# Reading an Antibody Interface on an Archaeal DUF5615 Protein

## The target and its site

The target is a DUF5615 domain-containing protein from *Candidatus* Pacearchaeota archaeon; DUF marks a domain family named before its function was known. The binder is an antibody Fv with two chains, VH and VL. Structures and binding effects alike are computed here, and none has been measured in a laboratory.

Target sequence: MLKTKFLSDEDVDARLVKYLIKEGVDISYGEKGLNNSKLYSFACEENRAILTRDKDFLNTEFFSASNLPLILVLRIHPPELSKLKPKVLNFIKNLSEDKLRKTWELREEGAILVGT

Starting design: VH: QVQLVESGPGRVKPSQTLSLTCTVSGDSISRSGYLWNWIRQPAGKELEWIGRINSSGDPSYNPSLKSRVTISVDRSKNEFSLTLNSVTAADTAVYFCGRKKHGEGISYWGQGTLVTVSS VL: AIQMTQSPSTLSASVGDRVTITCRASQDVYEELAWYQQKPGKAPKLLIYDADTLQSGVPTRFSGSGSGTEFTLTISSLQPDDFASYYCQQVLTLYTFGRGTKVEIK

Modelled complex:
């Protein structure tokens, strides 16, 4: 099982991040007020995957996943915590090498690989 | 006062391994929020970023050098090092180490050390 | 890899001149750009980071501007100490340098 570290964008519900920490995920928050380029650069520098709700990270030409473990964009609407917790945890716990260095969109129907 | 000093052999034979150490004083290599970089510059030519390592020991490398380069830390000595395998004359350069803070540039540099690859 | 195209490669100027150096990135690097000054036989010195933020201790005649793919370093009134080489570097990822601009005395 891969031990991927995560960096959470501030737009991710803090209760979800707390839950993931409780479940043994190495996840930390970005500094308050970071713009997307700073969050991306920091994640690359710290070798952390990005967890975000910001759809700008779906643009793989601007935010290439080749320089960090992966990018996971949460696209579950409405963002009910009861739906988010199991889906995000399941994605993280079932990570394999073939999911690394890629951008994923997490929807109700599951994780969808974003094209480059 | 933060100070970085490169050390290692000044001459390496072709096909051998170049090894350099950067000794850090006035700061801890284990302090979070900083990246420890290697940069080189052939005589009269451009700066080339070689790679970096973070306080957790995670390296990242210039893709053009990735197959030959290793960067590592020695926390007990407060040092980080560069290994470049299978060197050629094209690897002759002044080698610098440098500290970058997240969100900024490389604000502290060593003085540089010349490494010559020759028979 | 993100390529940085820096121009001009060499620039001749006199004390008091306004000097402008440009740097173009092969892709959007936002504001994640640094500028360095280097004198012969010395390590580079950080002048500007975040495209327009002056490093502590750097004279205010240096300024940076730009975002995305196009960036400019300006020296408002060139001084004798400013004859040097200048490099841009993207710091978004894998920290690519430009090829440098040598500022020479005319």
């Amino acid at each position: 099982m891969l031990k991927t570290k995560f960096l959470s964008d501030e737009d991710v519900d803090a209760r979800l991040v707390k839950y993931l920490i409780k479940e043994g995920v190495d996840i930390s928050y970005g500094e308050k007020g970071l713009n997307n380029s700073k969050l991306y650069s920091f994640a690359c520098e710290e070798n952390r995957a990005i967890l975000t709700r910001d759809k700008d990270f779906l643009n793989t030409e601007f935010f290439s996943a080749s320089n960090l473990p992966l990018i996971l964009v949460l696209r579950i609407h409405p963002p009910e915590l009861s739906k988010l917790k199991p889906k995000v945890l399941n994605f993280i716990k079932n990570l394999s090498e073939d999911k690394l260095r890629k951008t994923w969109e997490l929807r109700e129907e599951g994780a969808i690989l974003v094209g480059t | 006062q933060v100070q970085l000093v490169e050390s290692g052999p000044g001459r390496v034979k072709p096909s051998q391994t170049l090894s350099l150490t950067c000794t850090v004083s006035g700061d801890s290599i284990s302090r979070s929020g900083y990246l420890w970089n290697w940069i080189r510059q052939p005589a009269g030519k451009e700066l080339e970023w070689i790679g970096r390592i973070n306080s957790s020991g995670d390296p990242s490398y210039n893709p053009s050098l990735k197959s030959r380069v290793t960067i590592s830390v020695d926390r007990s000595k407060n040092e980080f090092s560069l290994t470049l395998n299978s060197v050629t004359a094209a690897d002759t350069a002044v080698y610098f180490c440098g500290r970058k803070k997240h969100g900024e540039g490389i604000s502290y540099w060593g003085q540089g050390t010349l490494v010559t690859v020759s028979s | 890899a993100i390529q940085m195209t820096q121009s001009p490669s060499t620039l001749s100027a006199s004390v008091g001149d306004r000097v402008t150096i440009t740097c173009r990135a092969s892709q959007d690097v936002y504001e994640e750009l640094a500028w360095y000054q280097q004198k012969p036989g010395k390590a580079p010195k950080l002048l500007i980071y975040d495209a327009d933020t002056l490093q502590s201790g750097v004279p205010t005649r240096f300024s940076g501007s730009g975002s995305g793919t196009e960036f400019t370093l300006t020296i408002s009134s060139l001084q004798p100490d400013d004859f040097a080489s200048y490099y841009c570097q993207q710091v978004l990822t894998l920290y690519t340098f430009g090829r440098g601009t040598k500022v020479e005395i005319k």

Residues are numbered sequentially along each chain. The site is built mainly from target helix residues S37, K38, Y40, S41, F42, C44, E45, E46 and N67, with K5 and S28 on strands and N35, N47, R48, F62 and F63 in loops. It mixes acids (E45, E46), bases (K5, K38, R48) and aromatic rings.

In the starting model, VH covers E45 with L35, R52, N54, K100 and H102, while VH D58 forms a salt bridge with K5. VL reaches K38 with E32 and D50, S37 with Y30, and E45 with Y95. Each trial below is compared with the incumbent, the best design so far.

## VL CDR3 and VH CDR2

Trial 1 makes two VL substitutions, L92I + T93Q. The pair ranks level with the incumbent, which stays. L92 packs on target S37 and Y40, and its backbone hydrogen-bonds to S41; I92 keeps only the Y40 packing. Q93 retains T93's hydrogen bond to N67 but packs on Y40 instead of N67. The neighboring V91 also loses its backbone bond to S41. Perhaps the gains and losses roughly cancel.

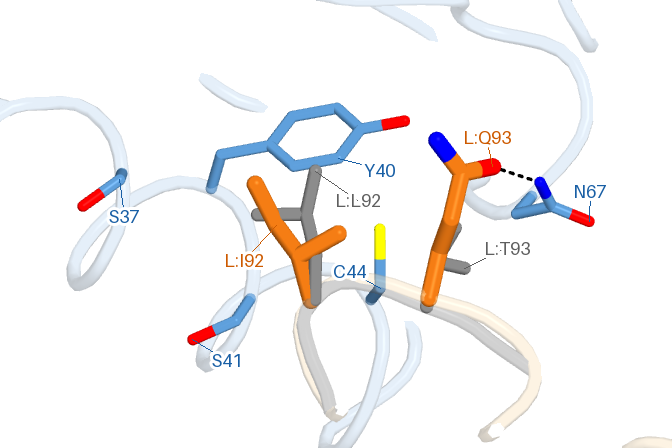
VL L92I and T93Q near target S37, Y40, S41, C44 and N67, with old side chains gray, new ones orange and target residues blue. The close-ups each come from a single predicted structure, whose polar contacts are dashed; the discussion ignores those that don't recur across predictions.

Trial 2 combines VH N54T + D58N with VL Y30L. It is predicted to impair binding severely, so the incumbent stays. N54 bonds to the backbone of target E45, D58 pairs with K5 and packs on N47, and Y30 packs on S37 and F63. The model cannot place the variant reliably, so no new contacts can be read. Asparagine's lack of charge at 58 may matter, since it cannot form a salt bridge with K5, but the three effects are not separated.

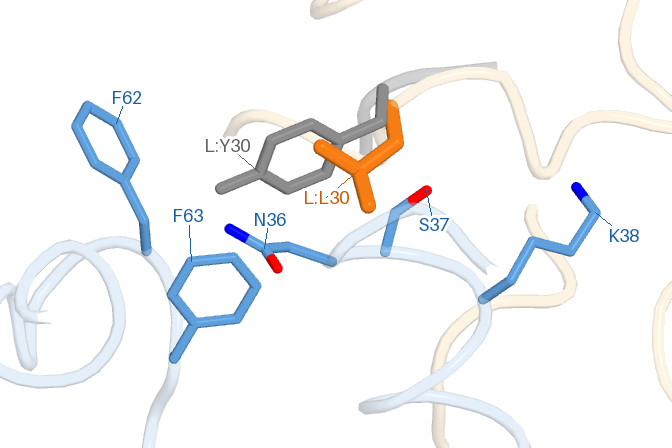
VL Y30L, with the variant laid onto the earlier design's pose, near target N36, S37, K38, F62 and F63.

Trial 3 joins VH N54G to VL L94I + Y95D. This variant ranks far lower and is not carried forward. N54 again loses its side-chain bond to the E45 backbone, L94 normally packs on N67, and Y95 both packs on and hydrogen-bonds to E45. The variant's placement is too uncertain to show replacements. An acid at 95 would probably be repelled by E45, though the trial cannot assign the blame to that change alone.

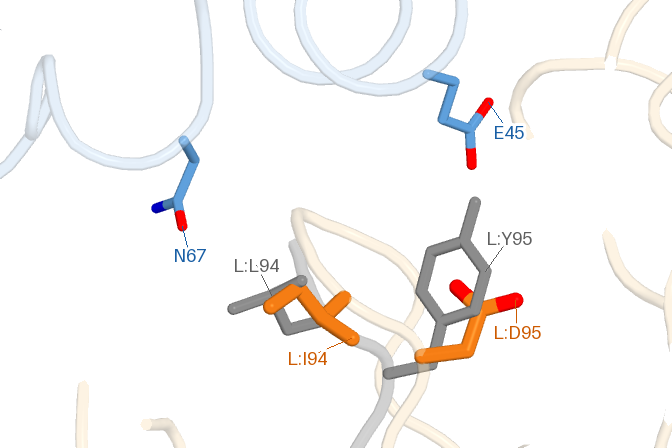
VL Y95D and L94I near target E45 and N67.

Trial 4 tests VH L35M + S56I with VL Y30R. Binding is predicted to be strongly impaired, and the incumbent survives. Here the binder settles in a shifted pose with many contacts. M35 packs on target E45 and E46, whereas L35 packs on E45 alone; I56 lies near K5 and R48 without firm contact, much as S56 does near K5. R30 exchanges packing on S37 for a hydrogen bond, keeps F63, and adds Y40 and the F62 backbone. Meanwhile VH R52 and N54 change their bonding partners around C44, E45 and E46. These contacts do not explain the large drop.

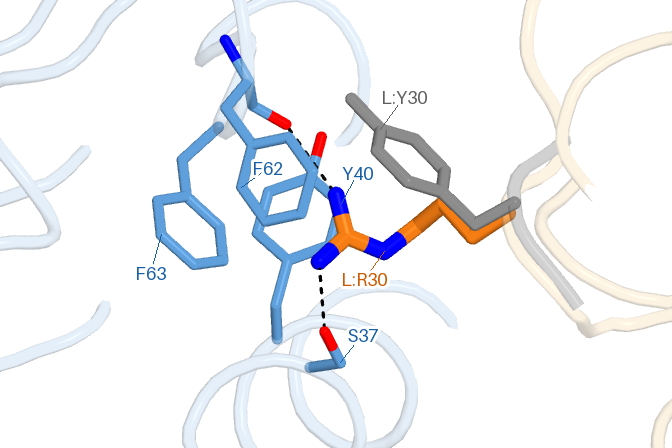
VL Y30R, with the old binder laid onto the new pose, near target S37, Y40, F62 and F63.

## VH CDR3 and VL CDR1

Trial 5 makes one substitution, VH H102F. It ranks far lower than the incumbent, which remains in place. H102 packs on target F42, E45 and E46 and hydrogen-bonds to both glutamates. With F102 the model finds no dependable placement. Phenylalanine keeps an aromatic ring but has no polar side-chain group, so the likely cost is hydrogen bonding to the acids.

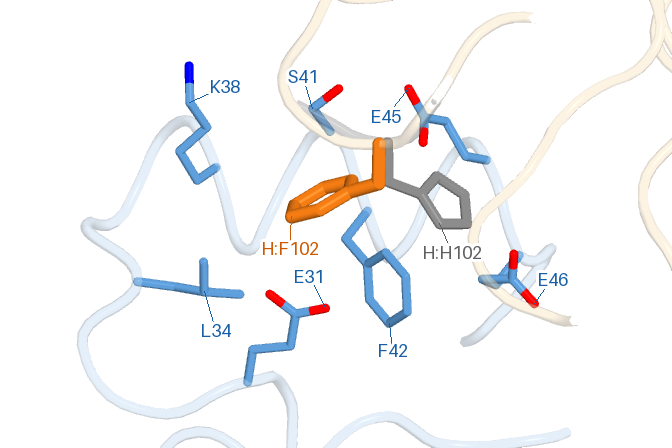
VH H102F near target E31, L34, K38, S41, F42, E45 and E46.

Trial 6 is also a single substitution, VL Q27P. It is predicted to improve binding and becomes the new incumbent. Q27 sits at the margin, making only slight contact with target E61 and F62; P27 lies near E61 alone. The contacts do not explain the gain.

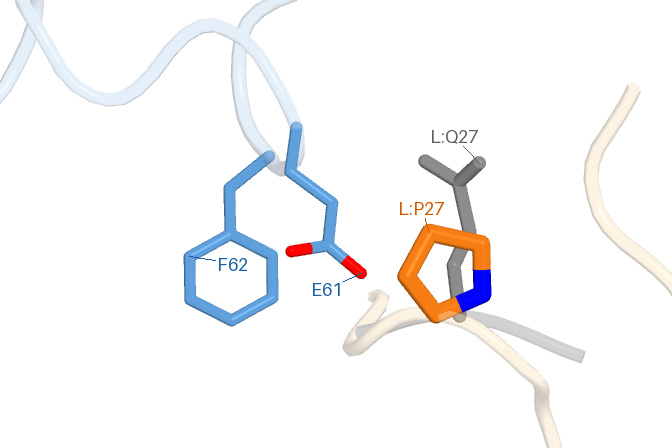
VL Q27P near target E61 and F62.

Trial 7 adds VH D58R + VL E32Y to that incumbent. The result ranks far lower, so both substitutions are dropped. D58 pairs with target K5 and packs on N47; E32 bonds to S37 and forms a salt bridge with K38. The variant has no reliably modelled pose. Arginine at 58 would bring positive charge towards K5, a plausible source of repulsion, but E32Y may contribute too.

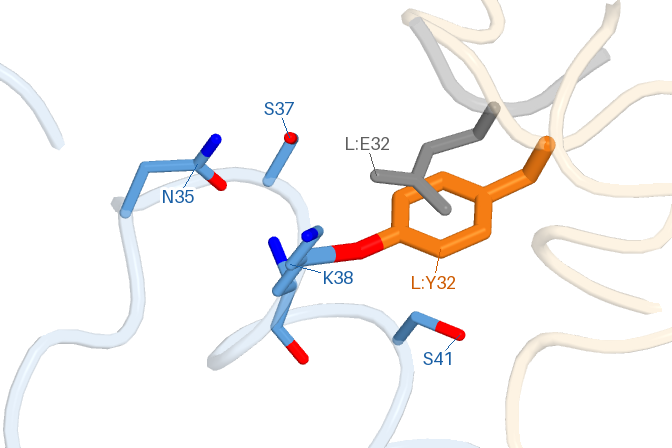
VL E32Y near target N35, S37, K38 and S41.

## The paired CDR3 loops

Trial 8 combines VH H102N with VL V91I + L92R. It ranks higher, and all three substitutions are carried forward with P27. N102 still packs on target F42 and hydrogen-bonds to E45 and E46, but no longer packs on the two glutamates. I91 gives up V91's backbone bond to S41 and only grazes E45. R92 packs on Y40 and F62 and bonds to S37 and the F62 backbone, replacing L92's packing on S37 and backbone bond to S41.

Nearby, VL Y30 moves its packing from F63 to N35, E32 trades its K38 salt bridge for a bond to S41, and L94 leaves N67. The longer, polar R92 may help through its added bonds, although no variant isolates it.

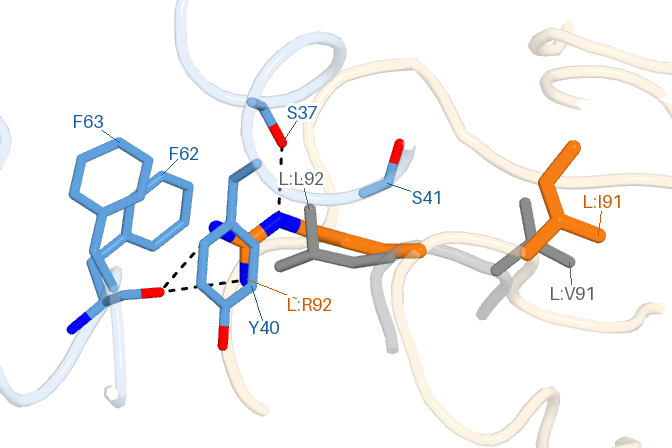
VL L92R and V91I near target S37, Y40, S41, F62 and F63.

Trial 9 tests VH G103L + VL E31W + L94Y. The combination is predicted to impair binding, and the incumbent stays. L103 gains packing on target S41 and F42 and a backbone bond to E45, while Y94 packs on N67. W31 loses E31's bond to N35 and packing on K38. VH R52 and VL Y95 both stop packing on E45, a possible cost, but the mixed contacts leave the cause open.

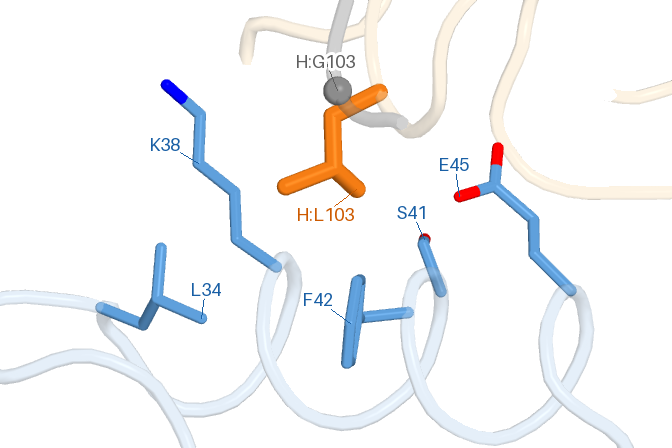
VH G103L near target L34, K38, S41, F42 and E45.

Trial 10 changes VH S56D alone. It ranks far lower and is rejected. S56 lies close to target K5, yet D56 makes no lasting contact and the whole pose shifts. VH N102 loses its bond to E45, VL T93 its packing on Y40, and VL Y95 its packing on E45. Opposite charge near K5 might look attractive on paper, so simple charge matching does not explain this result.

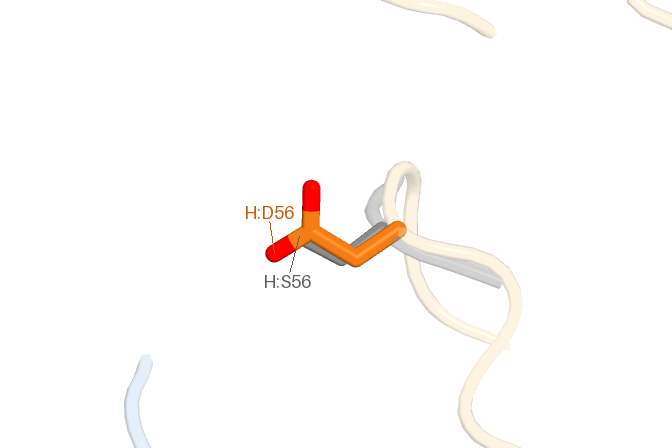
VH S56D, with the old binder laid onto the new pose and no target residue close enough to be drawn.

Trial 11 changes VL I91P alone. It ranks lower, leaving I91 in the incumbent. Both residues have only marginal contact with target E45, and P91 also comes near S41. L94 regains packing on N67, but Y95 loses packing on E45. Proline's restricted backbone may disturb the loop around it.

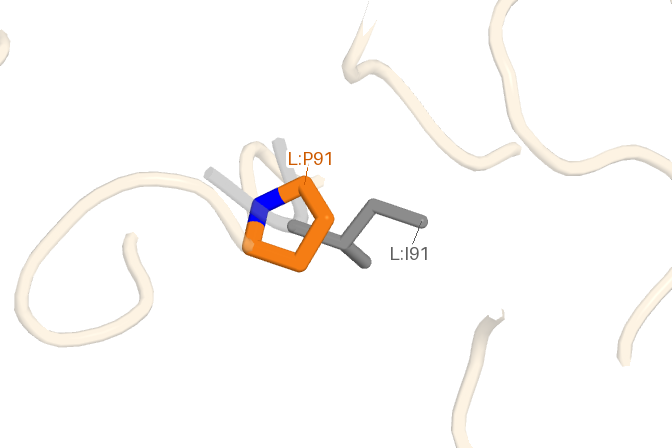
VL I91P, with no target residue close enough to be drawn.

## VH CDR1 and its VL neighbors

Trial 12 joins VH L35D to VL D28M + R92I. It is predicted to impair binding severely, and none of the three is kept. L35 packs on target E45, D28 packs on F62, and R92 spans S37, Y40 and F62. The variant cannot be placed with confidence. Swapping nonpolar L35 for a charged residue is one likely problem, but its share cannot be separated.

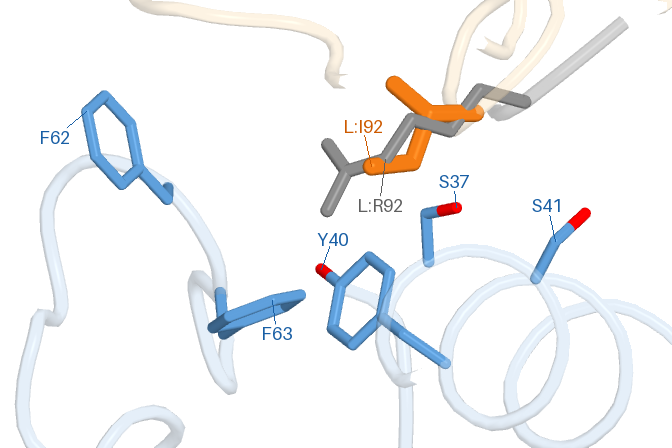
VL R92I near target S37, Y40, S41, F62 and F63.

Trial 13 pairs VH S32R with VL E31K. It ranks higher and becomes the incumbent. S32 has no steady target contact; R32 hydrogen-bonds to S28, packs on E46 and forms a salt bridge with it, despite sitting near the like-charged R48. K31 gives up E31's bond to N35 and packing on K38. The opposite charges of R32 and E46 offer a plausible reason for the gain, though E31K could also play a part.

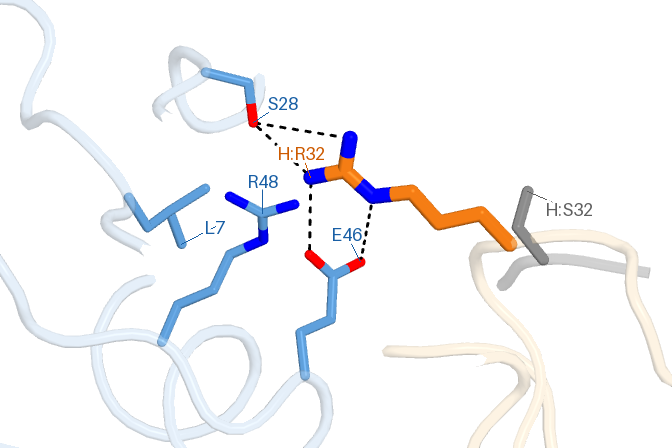
VH S32R near target L7, S28, E46 and R48.

Trial 14 changes VH L35R alone. It ranks far lower, so L35 stays. R35 still packs on target E45 and adds a bond to its backbone and a salt bridge with E46. Elsewhere, S56 loses its bond to K5 and D58 its bond to N47. A charged side chain may suit this nonpolar position poorly, even with an acid in reach.

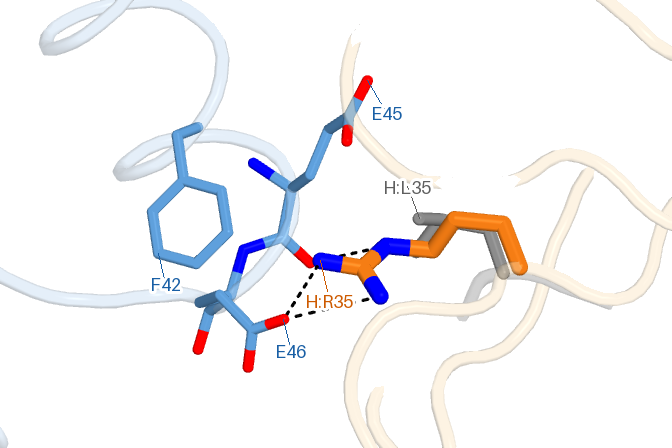
VH L35R near target F42, E45 and E46.

The best design overall is therefore the incumbent from trial 13, carrying VH S32R + H102N and VL Q27P + E31K + V91I + L92R. It is predicted to bind far better than the start.

Final design: VH: QVQLVESGPGRVKPSQTLSLTCTVSGDSISRRGYLWNWIRQPAGKELEWIGRINSSGDPSYNPSLKSRVTISVDRSKNEFSLTLNSVTAADTAVYFCGRKKNGEGISYWGQGTLVTVSS VL: AIQMTQSPSTLSASVGDRVTITCRASPDVYKELAWYQQKPGKAPKLLIYDADTLQSGVPTRFSGSGSGTEFTLTISSLQPDDFASYYCQQIRTLYTFGRGTKVEIK

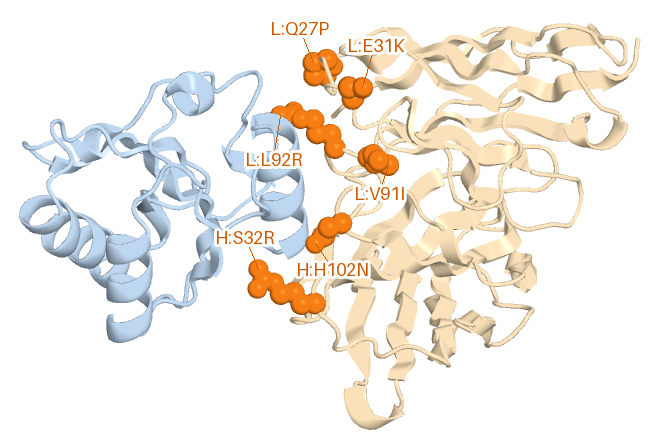
The whole final complex, with the target pale blue, the binder pale orange and the side chains that differ from the start shown as orange spheres.

## What this target wants from a binder

The predictions favor a VH surface that meets target E45 and E46 with polar or positive groups around one nonpolar residue. Position 35 favors leucine: arginine fails there alone, and aspartate and methionine appear only in losing combinations. Position 102 needs hydrogen bonding; histidine and asparagine both provide it, while phenylalanine does not. Arginine at 32 looks useful opposite E46, with the caution that it arrived alongside VL E31K.

Near target K5, the predictions favor keeping VH D58 and S56. Neutral or positive replacements at 58 occur only in poor combinations, whereas S56D is poor by itself. N54, which holds the E45 backbone, also looks worth keeping, on combined evidence only.

On VL, arginine at 92 appears to suit the mixed patch of S37, Y40 and F62, and tyrosine at 95 suits E45; neither is tested alone. Y30 and E32 merit caution for the same reason, and D50, paired with K38 in the final model, is never varied. Proline is favored at 27 but disfavored at 91, so its value depends on the place in the loop.

Above all, avoid charge at VH 35, loss of hydrogen bonding at VH 102, and, more tentatively, an acid at VL 95 facing E45 or a base at VH 58 facing K5. New contacts alone are a poor guide: VH L35R gains several and is still predicted to bind far worse.